# Minibinder mutations against a Bacillus protein

The target is a gamma-butyrobetaine hydroxylase-like N-terminal domain-containing protein from Bacillus.

Target sequence: MFTVFDIGPWVIEADAAETRKQHEKPWDDRCDCANCRNFSEAMNLLPAEKTRLFTQFGIRPSVCHDVGEIGKENGLHHYAGSYPIVGRLGEGWPKSHIEKAGDIRFSFSLPSTRFFIPKDFPDPIIHLDFSLLLPWVLEEDAD

Starting binder: SRLRSAIRELHKNPNFKNAKRFAKEVFADLGEEDYAKNEEVLDKVAEAVVQAYEEKDFDALEEKIKSRGISVPEYVVGRLALLGRLVYTARAN

Co-folded model of the target and the binder:
């Protein structure tokens, strides 16, 4: 069921239940490199209130098909990524605006291609684009 | 990886040189090797990427590329736009 989310300057109609259903599907296209595995483990360790930005839309934060490390800051790993949501943006969304939820920077955008979206993900689709700092939590060394 | 490194450099400074390396590594990462070696295409994609940063509008990246007289597969344009937006999001302080 679609509901309305007012977040920063965005008005979003999204189906959190359908989004969660899609995000609970198996990881059969995930990257297995150390950086991606660290993202998944570090996101799983965050307290629920820190990930509410994502979970309110039905996202599973540890399951991201499109994430990478873009640097380091103060000994933490700077990750940026994108989650698909079953939803639509209200007209006039600000293309250049970036909002904060605690330490997380984020924005919403429209997908320009379905090529990188999980197979059979239902329309309509938007992206939640984000960046945040996460610790290294794996026993193996970061490269 | 070379793409991850190119993204890090673009994050530090979204100039022409770094945008060109970013474009090359996106093409290479997607298996588009002829594009990754085509200096004219890389130069024009890099100009379009820099323009998208200046205008803060990656949704129009395909039009910016086409206006420069080159054709790039739609899925590559989508990847460039998404990764460019992620770098832009990470730079906002």
């Amino acid at each position: 069921m679609f509901t309305v989310f007012d977040i920063g300057p965005w008005v979003i109609e999204a189906d959190a239940a359908e989004t969660r259903k899609q995000h609970e599907k198996p990881w059969d296209d995930r990257c297995d490199c150390a950086n991606c595995r660290n993202f998944s483990e570090a996101m799983n360790l965050l307290p629920a209130e820190k990930t509410r930005l994502f979970t309110q839309f039905g996202i599973r934060p540890s399951v991201c098909h499109d994430v990478g490390e873009i640097g380091k800051e103060n000994g933490l790993h700077h990750y940026a990524g994108s989650y698909p949501i079953v939803g639509r943006l209200g007209e006039g969304w600000p293309k250049s605006h970036i909002e904060k939820a605690g330490d997380i920077r984020f924005s919403f955008s429209l997908p320009s291609t379905r090529f990188f979206i999980p197979k059979d993900f239902p329309d309509p689709i938007i992206h939640l684009d984000f960046s945040l700092l996460l610790p290294w939590v794996l026993e193996e060394d970061a490269d | 990886s070379r793409l991850r490194s190119a993204i890090r450099e673009l994050h530090k400074n979204p100039n022409f040189k770094n945008a060109k390396r970013f474009a090359k590594e996106v093409f290479a990462d997607l298996g588009e090797e002829d594009y990754a070696k085509n200096e004219e295409v890389l130069d024009k994609v890099a100009e379009a990427v820099v323009q998208a940063y200046e205008e803060k509008d990656f949704d129009a990246l395909e039009e910016k590329i086409k206006s420069r007289g080159i054709s790039v597969p739609e899925y590559v344009v989508g990847r460039l736009a998404l990764l460019g937006r992620l770098v832009y999001t990470a730079r906002a302080n």

All structures and outcomes here are computed rather than measured, with each effect inferred by comparing predicted interfaces.

## Y75K

Binder Tyr75, in helix 6, rests against target Phe115 and Phe116. Mutation to lysine is strongly disfavored by the calculation, and the starting design stays the running best. The mutant has no reliable docked position, perhaps because a charged side chain suits this hydrophobic patch poorly.

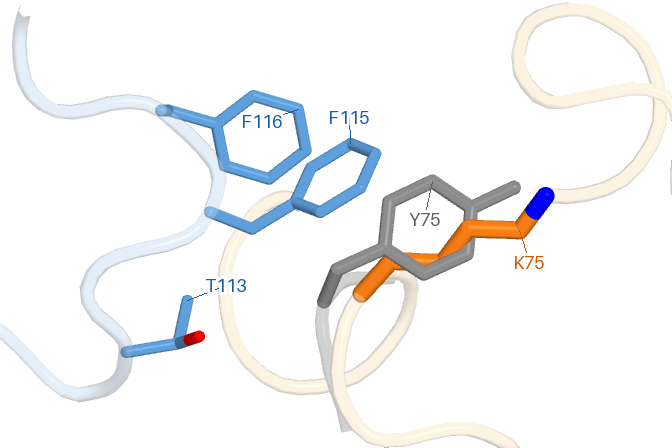
Y75K near target Phe115 and Phe116, with the old side chain gray, the new one orange and target residues blue. Throughout, dashed lines are the polar contacts of just the one model drawn; the text follows the consensus of the predictions, so the two can differ.

## Y75W and A90S

Tyr75 becomes tryptophan, while Ala90, whose backbone hydrogen-bonds to target Arg105, becomes serine. The calculation strongly disfavors the pair. No dependable placement emerges, so excess bulk and added polarity remain equally possible causes.

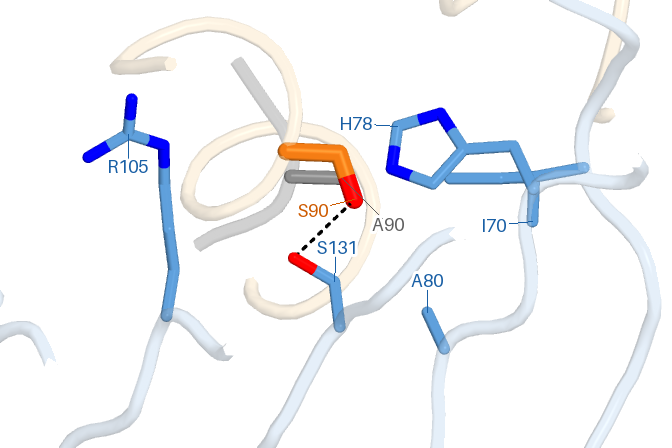
A90S near target Ile70, Ala80 and Arg105.

## L30E and E74G

Leu30 in helix 2 touches target Phe116, and Glu74 in helix 6 grazes target Ser112. This mutant is heavily disfavored. Its docking is uncertain; either charge beside the phenylalanine or a helix-loosening glycine could be responsible.

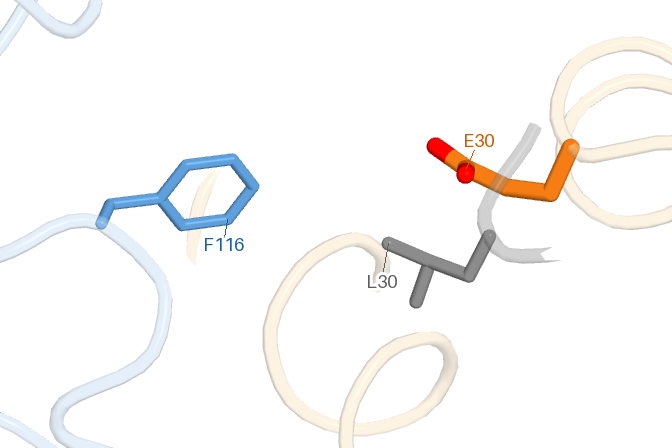
L30E beside target Phe116.

## H11Y

His11 in helix 1 lies against target Ile70. Tyrosine is favored by the calculation, making this mutant the running best. It retains Ile70, reaches target His78, and hydrogen-bonds to both His78 and target Glu73. Binder Ala90 also gains contact with Ile70. Closer packing in this region may help, though no single contact is shown to be essential.

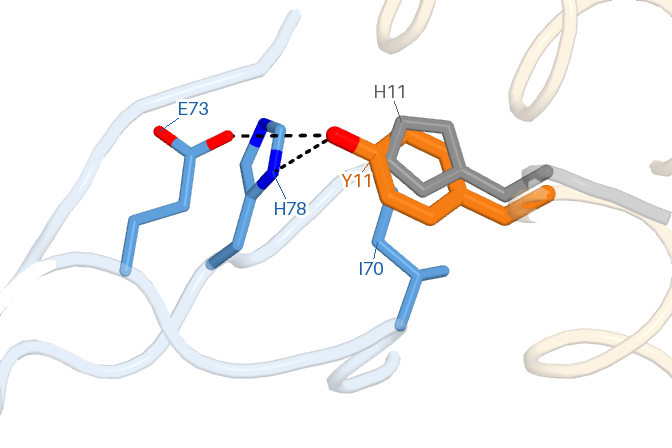
H11Y with target Ile70, Glu73 and His78.

## L86R

Leu86 in helix 6 sits against target Ala80, Gly81 and Asp129. The calculation disfavors arginine here. It forms a salt bridge and a backbone hydrogen bond with target Asp66 but leaves Asp129. The new bonds may not repay the cost of stripping water from a polar group.

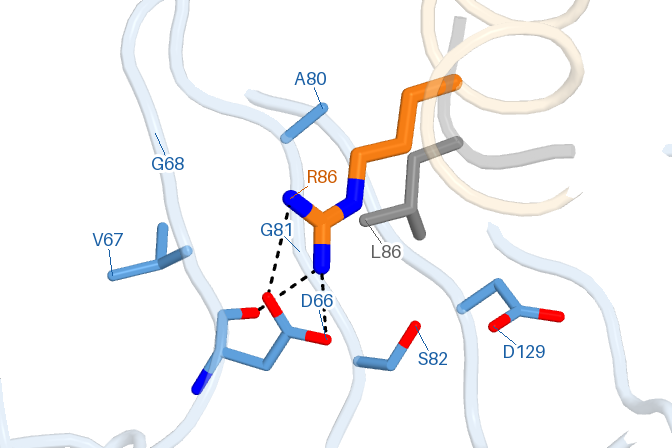
L86R among target Asp66, Ala80, Gly81 and Asp129.

## K12R

Lys12 in helix 1 has no lasting contact with the target. Arginine leaves the prediction essentially unchanged and is not kept. It too stays clear of the interface and preserves the charge.

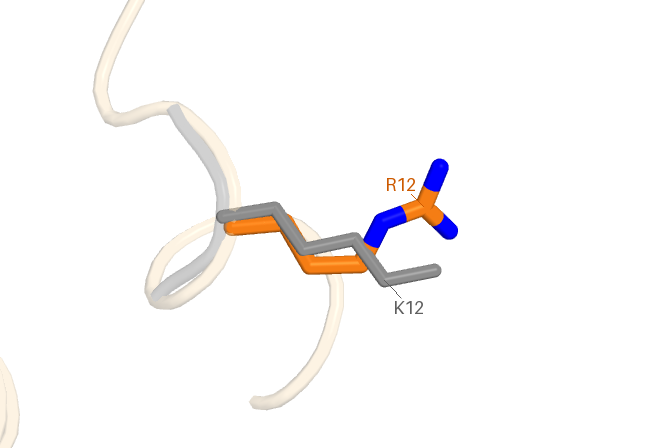
K12R, with no target residue near enough to draw.

## R8L

Arg8 in helix 1 forms a salt bridge with target Glu69 and touches target Ile70. Leucine is disfavored. It keeps the Ile70 contact, but binder Arg4 takes over the salt bridge, and binder Tyr11 loses its hydrogen bond to target His78. The substitute charge pair apparently compensates only in part.

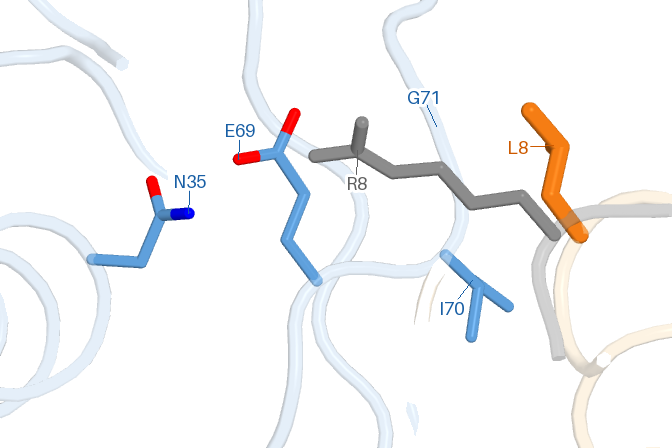
R8L near target Glu69 and Ile70.

## L86M

Methionine replaces the Leu86 that meets target Ala80, Gly81 and Asp129. The calculation is indifferent, so leucine stays. Methionine holds Ala80 and Gly81 while trading Asp129 for target Asp66 and Ser82, suggesting that a flexible nonpolar side chain matters more than the exact partners.

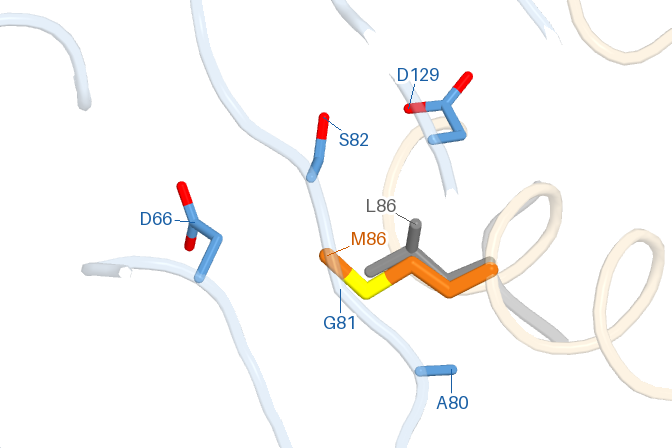
L86M with target Asp66, Ala80, Gly81 and Ser82.

## I7L and T89I

Ile7 in helix 1 contacts target Ile70, and Thr89 in helix 6 contacts target Ile98 and Phe130. Together the mutations are strongly favored, and both join H11Y in the running best. Leu7 only brushes Ile70, whereas Ile89 keeps both its partners and adds target Arg105, Ser107 and Asp129. Replacing a hydroxyl with hydrocarbon plausibly fills this site better, although neither mutation is tested alone.

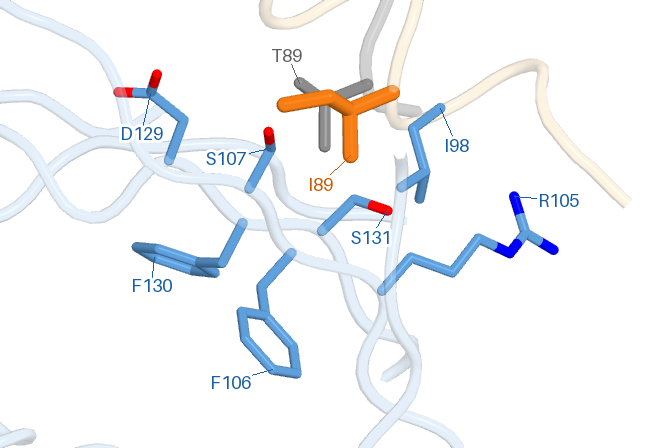
T89I among target Ile98, Arg105, Ser107, Asp129 and Phe130.

## L7Q and D34E

Leu7 has only marginal contact with target Ile70, and Asp34 in helix 3 has no steady partner. The pair is neither favored nor disfavored and is set aside. Gln7 lies against Ile70, Glu34 remains unengaged, and binder Arg8 loses its salt bridge to target Glu69. Neither that bridge nor a hydrophobic residue at position 7 appears indispensable here.

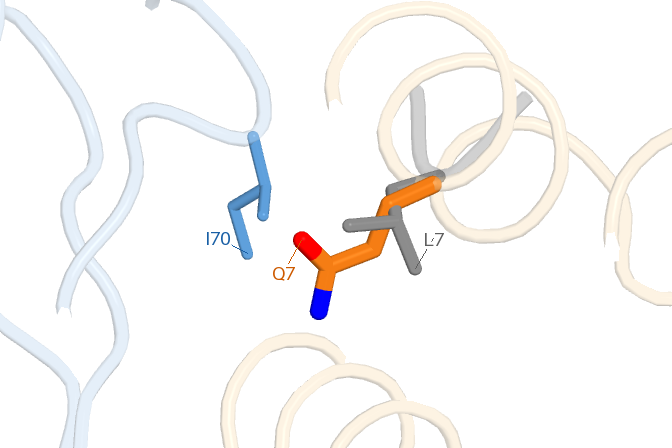
L7Q beside target Ile70.

## Y88L

Tyr88 in helix 6 touches target Ser96 and Ile98 and hydrogen-bonds to the Ser96 backbone. Leucine makes little difference to the calculation, and tyrosine remains. The mutant keeps only a glancing contact with Ile98, so the lost interactions seem to contribute little.

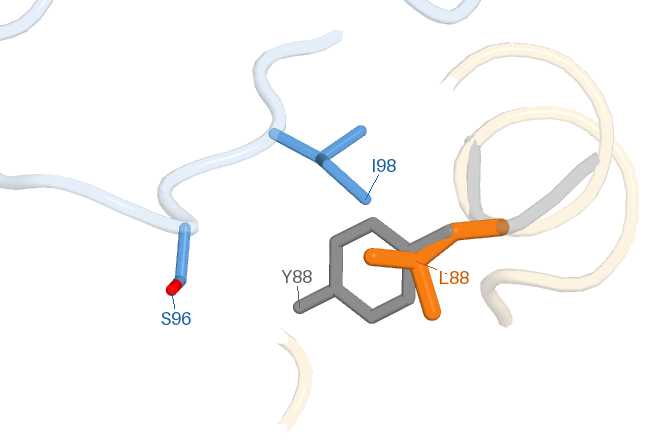
Y88L near target Ser96 and Ile98.

## G78A and R79Q

In helix 6, Gly78 skims target Ser112 and Thr113, while Arg79 forms a salt bridge with target Asp66 and touches target Phe116. The calculation strongly disfavors this combination. Ala78 presses against Thr113, and Gln79 keeps Phe116 without the salt bridge. Binder Tyr75 also loses Phe116, and binder Leu82 loses target Ser82. The missing charge, the added methyl group or both may unseat the helix.

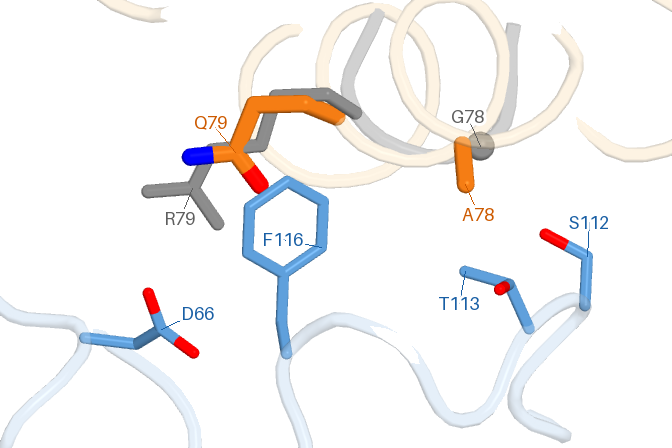
G78A and R79Q with target Asp66, Ser112, Thr113 and Phe116.

## Y11V and D57M

Tyr11 touches target Ile70 and His78, hydrogen-bonding to the latter, and Asp57 in a loop touches target Lys95. The result is about level with the running best, which stands. Val11 contacts only Ile70, and Met57 has no stable partner. Given tyrosine's earlier advantage, the contacts do not explain this tolerance; Ile89 or Met57 might compensate.

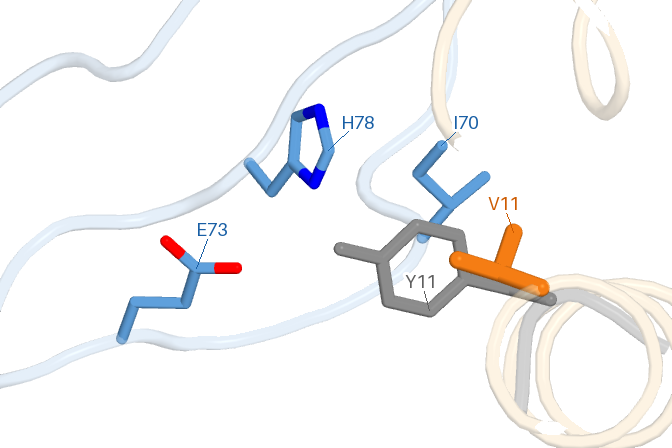
Y11V near target Ile70, Glu73 and His78.

## L86Y

Tyrosine takes the place of Leu86 against target Ala80, Gly81 and Asp129. It is disfavored by the calculation. Tyr86 hydrogen-bonds to target Asp66 and Ser82, but it leaves Asp129, and binder Leu82 loses its contact with Ser82. As with arginine, a large, polar-tipped side chain seems to fit less well than leucine or methionine, despite its extra bonds.

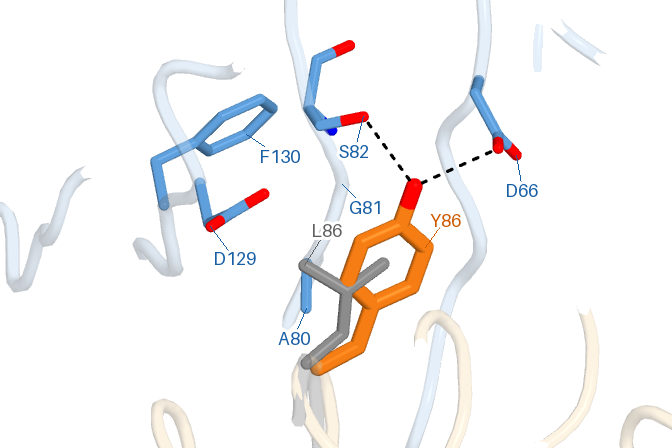
L86Y among target Asp66, Ala80, Gly81 and Ser82.

## L82E

Leu82 in helix 6 rests on target Ser82. The calculation disfavors glutamate. It touches target Ser112 instead and brings its negative charge close to target Asp66, so repulsion probably compounds the loss of leucine's packing.

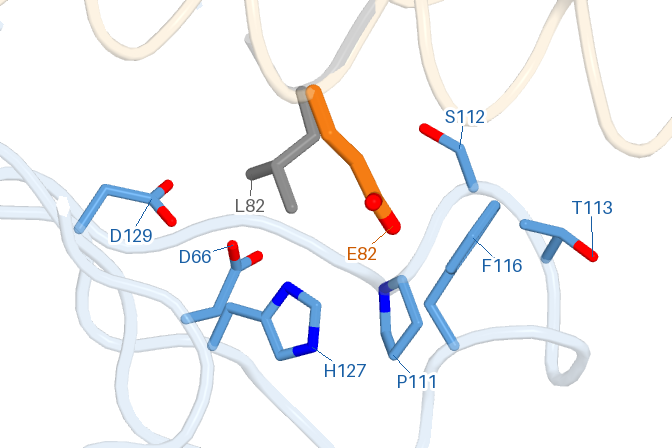
L82E near target Asp66, Ser112 and Asp129.

## D57F and L82V

Asp57 contacts target Lys95, and Leu82 contacts target Ser82. Mutating both is heavily disfavored. Phe57 still meets Lys95, but Val82 leaves Ser82 and merely grazes target Asp66, while binder Ile89 loses target Phe130. Valine may be too short to support the helix, though a cost from phenylalanine cannot be excluded.

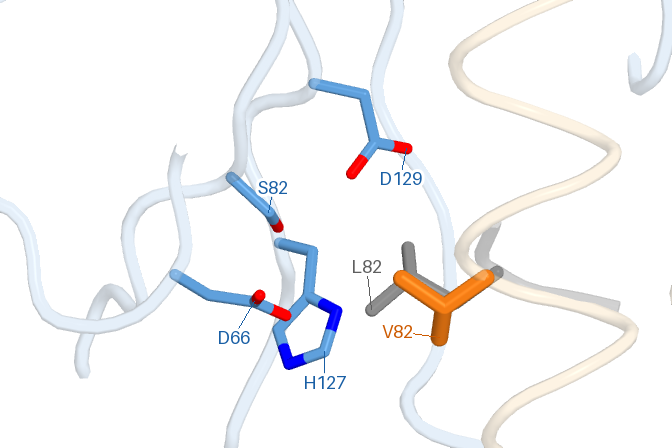
L82V with target Asp66 and Ser82.

## Y75V and A92G

Tyr75 lies against target Phe115 and Phe116. Ala92, in the terminal loop, touches target Ile98 and hydrogen-bonds through its backbone to target Arg105. The calculation shows no clear preference, and the pair is not adopted. Val75 keeps both phenylalanines, while Gly92 only brushes its former partners. Position 75 thus seems to need hydrophobic contact rather than an aromatic ring.

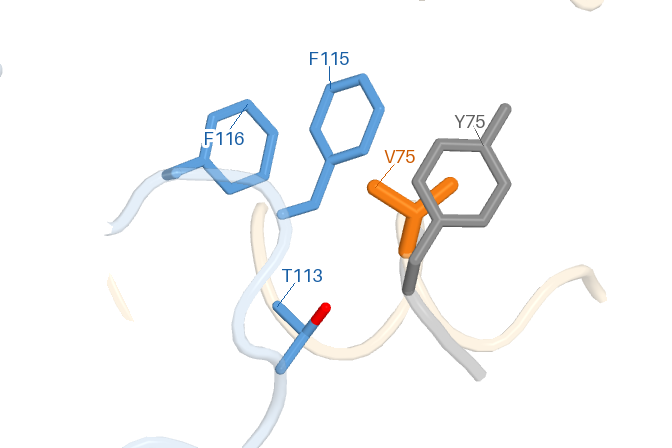
Y75V beside target Phe115 and Phe116.

## The resulting design

The best design overall carries I7L, H11Y and T89I. The calculation strongly favors it over the start and predicts its interface with confidence.

Final binder: SRLRSALRELYKNPNFKNAKRFAKEVFADLGEEDYAKNEEVLDKVAEAVVQAYEEKDFDALEEKIKSRGISVPEYVVGRLALLGRLVYIARAN

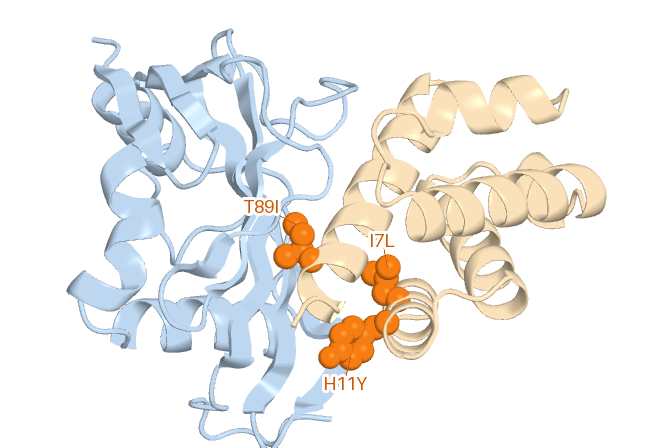
The whole final complex, with the target pale blue, the binder pale orange and side chains that differ from the start as orange spheres.

## What this target wants

The predictions favor an interface carried by binder helix 6. Isoleucine at position 89, against target Ile98 and Phe130, accompanies the largest gain. Position 86 prefers leucine or methionine over target Ala80 and Gly81, and position 82 does best with leucine. Position 75 accepts tyrosine or valine against target Phe115 and Phe116, with binder Leu30 alongside.

Arginines supply the charge pairing. Binder Arg79 meets target Asp66, and the Gly78–Arg79 pair is best preserved. Binder Arg85 bridges to target Asp129 and hydrogen-bonds to target Ser107 and nearby backbone, although it is never mutated. In helix 1, the predictions favor Arg8 over leucine near target Glu69, and Tyr11 over histidine near target Ile70, with valine tolerated in a double mutant. Binder positions 7, 12, 34, 88 and 92 accept the substitutions tried.

The calculation argues against lysine facing the target's phenylalanines, an acidic residue near target Asp66, and large polar side chains at binder position 86, even when they add hydrogen bonds.